Designing an antibody Fv against a Pontibacter STAS/SEC14 protein

The binder covers a surface made of the target's C-terminal helix and final leucine, the neighbouring strands, and several loops. The target is a STAS/SEC14 domain-containing protein from Pontibacter, and this patch offers nonpolar side chains mixed with hydrogen-bonding groups.

Target sequence: MSNIQEHANLKSPIAVAKTDCYELLYREDFNRIYFKIIGFWKNAGVVPDITKDLDKALELTAAGFSLLADMSGMVTHPQELNELHTQLQKRLLTAGLAYGAYIESTDKIANFQLEQTIQTSQINLKPFKSHLEAEEWLRNITAL

Starting Fv: VH: EVQLVESGGGLVQPGGSLRLSCAASGFTFSDYAIHWVRQAPGKGLEWVASIRPSLGAIYYADSVKGRFTISADTSKNTAYLQMNSLRAEDTAVYYCARQGEFHPGWYWGQGTLVTVSS VL: DIQMTQSPSSLSASVGDRVTITCRASQSIYNFLAWYQQKPGKAPKLLIYSASSLESGVPSRFSGSRSGTDFTLTISSLQPEDFATYYCQQLNEAPLTFGQGTKVEIK

All structures and binding outcomes here are computed, not measured. Binder residues carry HC (heavy chain) or LC (light chain), and unprefixed residues belong to the target. Numbering runs sequentially along each chain. Each mutant is made from, and compared with, the incumbent, the best design so far.

1. HC Q99→R with HC E101→S has a positive predicted binding outlook, and this mutant becomes the incumbent. Both positions lie in CDR-H3. The glutamine only grazes G64, A98, Y99 and L144, and the arginine sits just as loosely by A98, T142 and L144. The serine gives up packing on A63 and a backbone hydrogen bond with G64. These contacts do not explain the gain, though the loop's more positive charge may contribute.

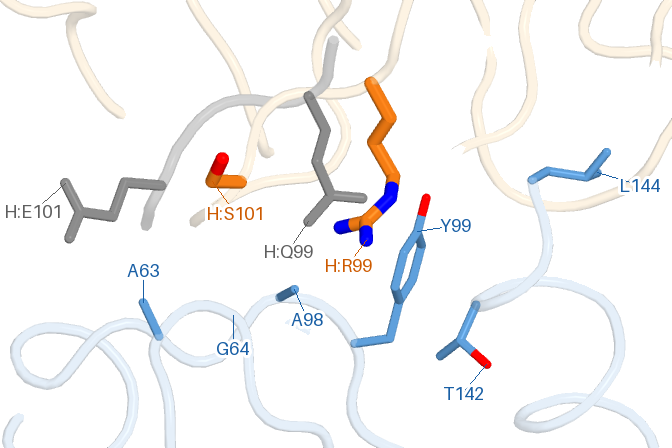
HC Q99→R and HC E101→S near target A63, G64, A98 and L144, with old side chains gray, new ones orange and target residues blue. In every panel, a dashed line is a polar contact in that particular model; the text goes by what most predictions agree on, which may be fewer bonds.

2. With HC Y59→F, HC R99→S and LC F32→M installed, the Fv is predicted to be a far inferior binder. HC F59 still packs on L144, and HC S99 stays marginal. The pose changes, however: in CDR-L1, LC F32 lies against Y99, N124 and W137, whereas the methionine meets R139, N140 and A143. The aromatic ring may help set the binder's orientation.

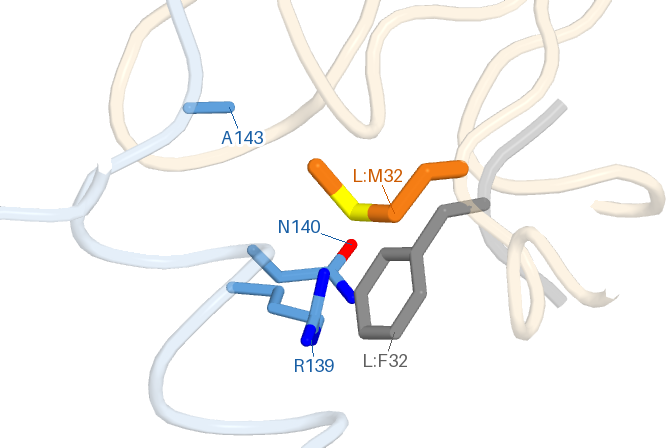
LC F32→M near target R139, N140 and A143, with the old binder laid onto the new pose.

3. With HC A33→F, LC N31→D and LC E93→L, the binder is expected to bind much less tightly. No reliable complex emerges, so only the old contacts can guide us. HC A33 in CDR-H1 packs on L144, where a phenyl ring may not fit. LC N31 hydrogen-bonds to the Q122 backbone, and aspartate lacks its side-chain donor. LC E93 merely brushes K126 and I141.

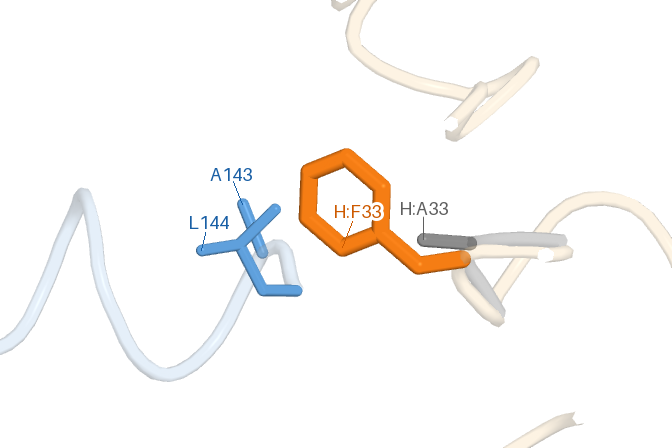
HC A33→F near target A143 and L144, with the mutant laid onto the earlier design's pose.

4. In models of the complex, the mutant carrying HC F102→I and LC Y30→F binds less favorably than the incumbent. In CDR-H3, isoleucine packs on G96, replacing light contacts with G64 and G96 to A98. In CDR-L1, phenylalanine keeps the tyrosine's packing on K126 and P127. The contacts show no clear cause, and either the lost HC ring or the lost LC hydroxyl could matter.

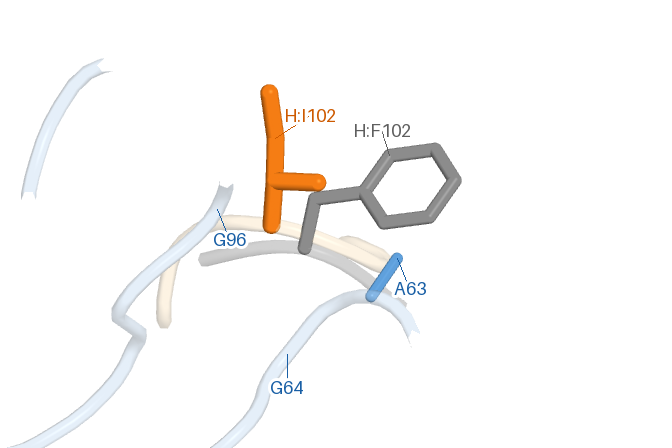
HC F102→I near target A63, G64 and G96.

5. For the mutant with LC Y30→K and LC S50→F, predicted binding deteriorates sharply. Its placement on the target is uncertain. Lysine removes the ring lying on K126 and P127 and may be repelled by K126. In CDR-L2, phenylalanine adds bulk and cannot make the serine's hydrogen bond to N124.

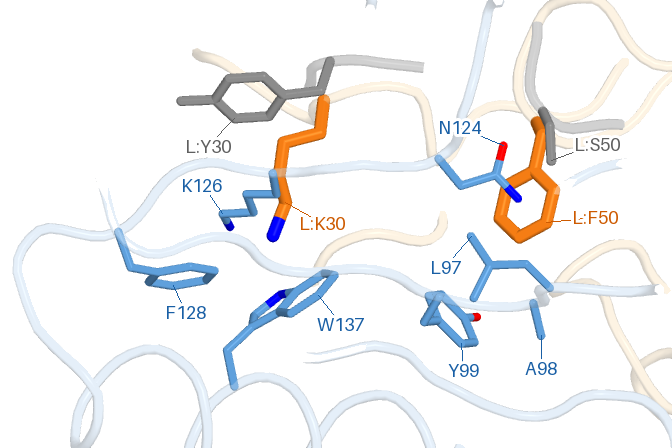
LC Y30→K and LC S50→F near target Y99, N124 and K126, with the mutant laid onto the earlier design's pose.

6. The mutations considered here are HC Y59→S, HC F102→D and LC F32→L: computed binding worsens greatly. No dependable pose is found. Aromatic rings vanish from beside L144, the G96 loop and the Y99, N124 and W137 patch, respectively. Losing so much nonpolar surface plausibly hurts, but the effects cannot be separated.

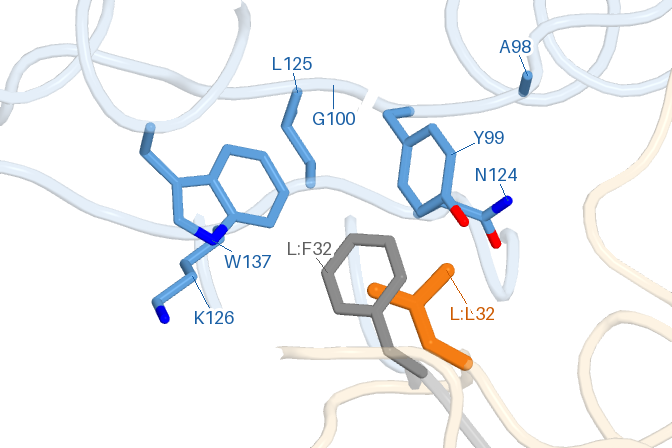
LC F32→L near target Y99, N124 and W137.

7. HC A33→S with LC Y30→R has a strongly negative predicted outlook. The model cannot place this mutant convincingly. Serine brings a hydroxyl to a nonpolar contact with L144. Arginine, like lysine before it, replaces the ring beside K126 with a positive charge, which may be unwelcome there.

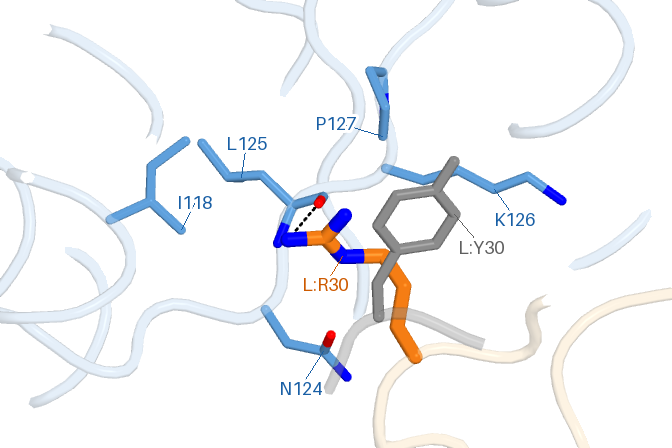
LC Y30→R near target K126 and P127.

8. With HC A57→S and LC N92→M installed, the Fv is predicted to be a superior binder, and both mutations are carried forward. In CDR-H2, serine just reaches A143, where alanine has no steady contact. In CDR-L3, methionine loses the asparagine's hydrogen bond to K126 but still packs there, and its backbone still bonds to W137. Its flexible, nonpolar side chain may suit the lysine's aliphatic stem. Nearby, N124 loses its bond to LC S50 and gains packing and a backbone hydrogen bond from LC N31.

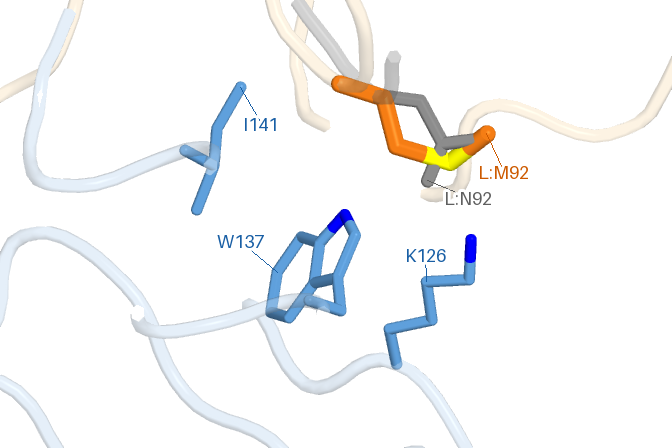
LC N92→M near target K126, W137 and I141.

9. With HC R52→K, HC P104→L and LC S53→R, the binder is expected to bind more tightly, and it becomes the incumbent. In CDR-H2, lysine preserves the hydrogen bond to the T142 backbone and the packing on A143. In CDR-H3, leucine keeps the proline's contact with Y99 and adds I141, while LC R53 newly grazes L93. LC F32 gains L125, K126 and I141, although LC N31 stops packing on N124 and LC L91 loses its backbone bond to Y99. Fuller nonpolar packing may outweigh those losses.

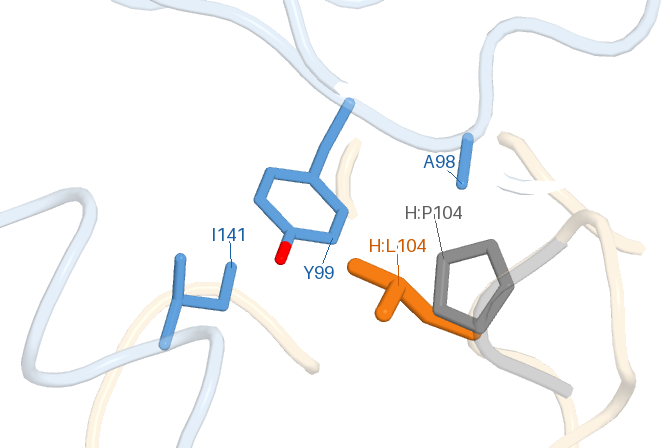
HC P104→L near target A98, Y99 and I141.

10. When modelled with the target, the mutant carrying HC L55→T and LC F32→T binds far less favorably than the incumbent. It settles into no trustworthy pose. In the incumbent, HC L55 of CDR-H2 covers T142 and A143, and LC F32 spans Y99, the N124 to K126 strand, W137 and I141. Threonine is probably too short and polar to replace such packing.

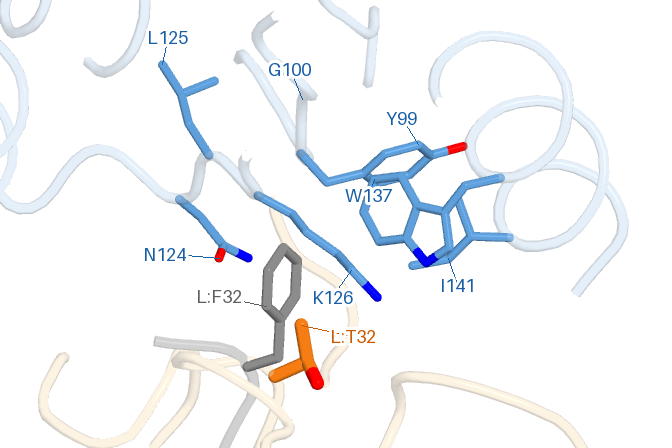
LC F32→T near target Y99, K126, W137 and I141.

11. For the mutant with HC L104→Y and LC S50→L, predicted binding falls steeply. The arrangement of the complex is left unresolved. Both side chains grow, so crowding is a reasonable guess: tyrosine where leucine fits against Y99 and I141, and leucine where serine skims N124.

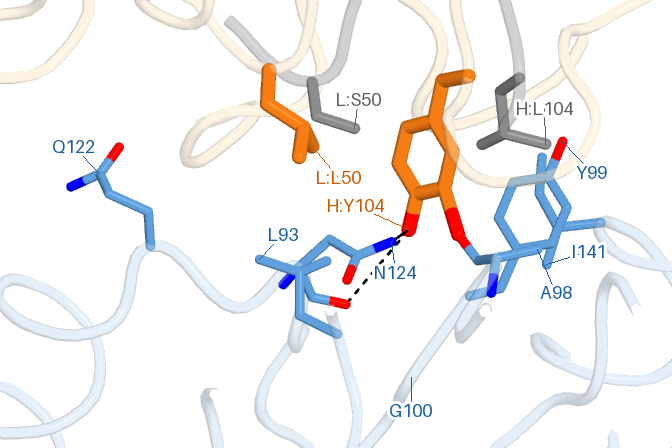
HC L104→Y and LC S50→L near target Y99, N124 and I141.

12. Here the mutations are LC Y30→F and LC L96→F: modelled binding becomes much worse. LC F30 still packs on K126 and P127, and LC F96 in CDR-L3 still meets L144. Elsewhere, HC K52 gains packing on T142 and HC F102 on A63, but HC H35 loses its hydrogen bond to the L144 backbone and LC F32 loses I141. The added ring may disturb the seating of L144. LC Y30→F also appears in mutant 4, so the hydroxyl may matter too.

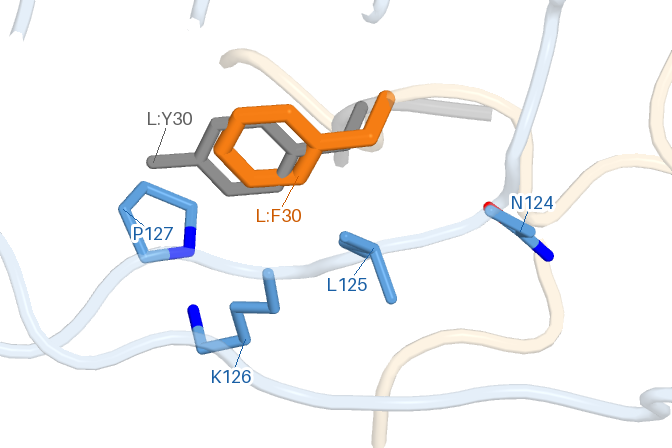
LC Y30→F near target K126 and P127.

13. HC L104→M, LC E93→P and LC L96→A together have a very poor predicted outlook. No credible complex forms in the model. Methionine replaces a branched contact with Y99 and I141, proline constrains CDR-L3 where glutamate only brushes L144, and alanine shortens a side chain that packs on L144. Any of these could be responsible.

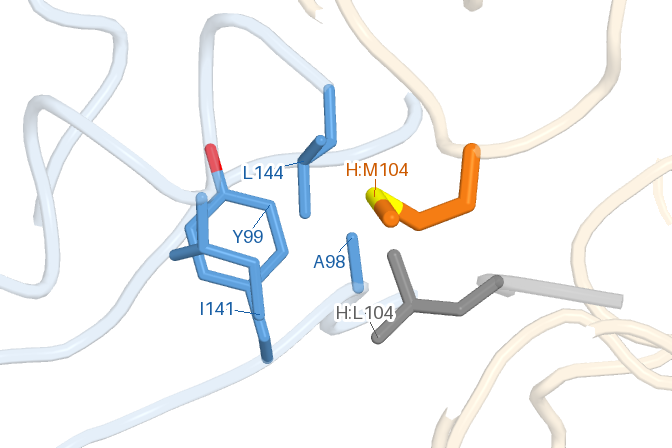
HC L104→M near target Y99, I141 and L144.

14. With HC R99→F and LC M92→L installed, the Fv is predicted to be a much weaker binder. Phenylalanine loses the arginine's faint contacts with Y99 and L144. Leucine packs on W137 but gives up the backbone bond to it and the packing on K126. HC A33 also loses packing on L144, HC L55 loses A143, and HC K52 loses its bond to T142, suggesting a looser hold on the target's C-terminus.

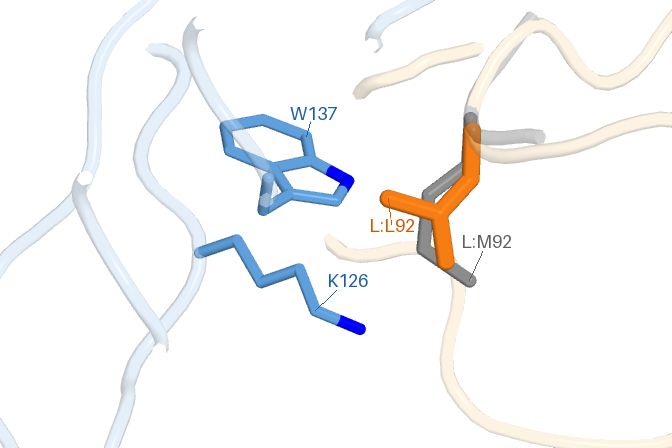
LC M92→L near target K126 and W137.

The best design is mutant 9, predicted to bind far better than the starting Fv, with a confidently modelled interface. It carries HC R52→K, HC A57→S, HC Q99→R, HC E101→S, HC P104→L, LC S53→R and LC N92→M.

Final Fv: VH: EVQLVESGGGLVQPGGSLRLSCAASGFTFSDYAIHWVRQAPGKGLEWVASIKPSLGSIYYADSVKGRFTISADTSKNTAYLQMNSLRAEDTAVYYCARRGSFHLGWYWGQGTLVTVSS VL: DIQMTQSPSSLSASVGDRVTITCRASQSIYNFLAWYQQKPGKAPKLLIYSASRLESGVPSRFSGSRSGTDFTLTISSLQPEDFATYYCQQLMEAPLTFGQGTKVEIK

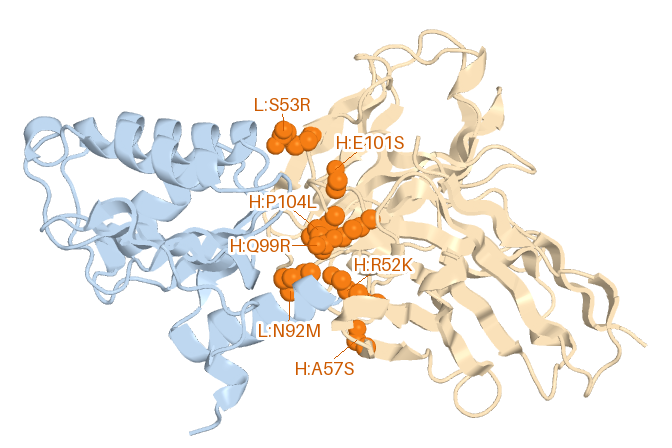
The whole final complex, with the target pale blue, the binder pale orange and side chains that differ from the start as orange spheres.

Because the mutations always come in groups, preferences at single positions are inferences. Around the target's terminal L144, the predictions favor a close-fitting pocket of small HC A33 and LC A94, aromatic HC Y59, aliphatic LC L96 and hydrogen-bonding HC H35. Beside it, they favor a donor at HC 52 for the T142 backbone and leucine at HC 55.

Across the strands and helix, the predictions favor phenylalanine at LC 32, tyrosine at LC 30, methionine at LC 92 and leucine at HC 104, with HC F102 against G96. They disfavor combinations that remove the CDR-L1 rings, put positive charge at LC 30, add bulk at LC 50, replace HC R99, or change the size or polarity of the pocket around L144.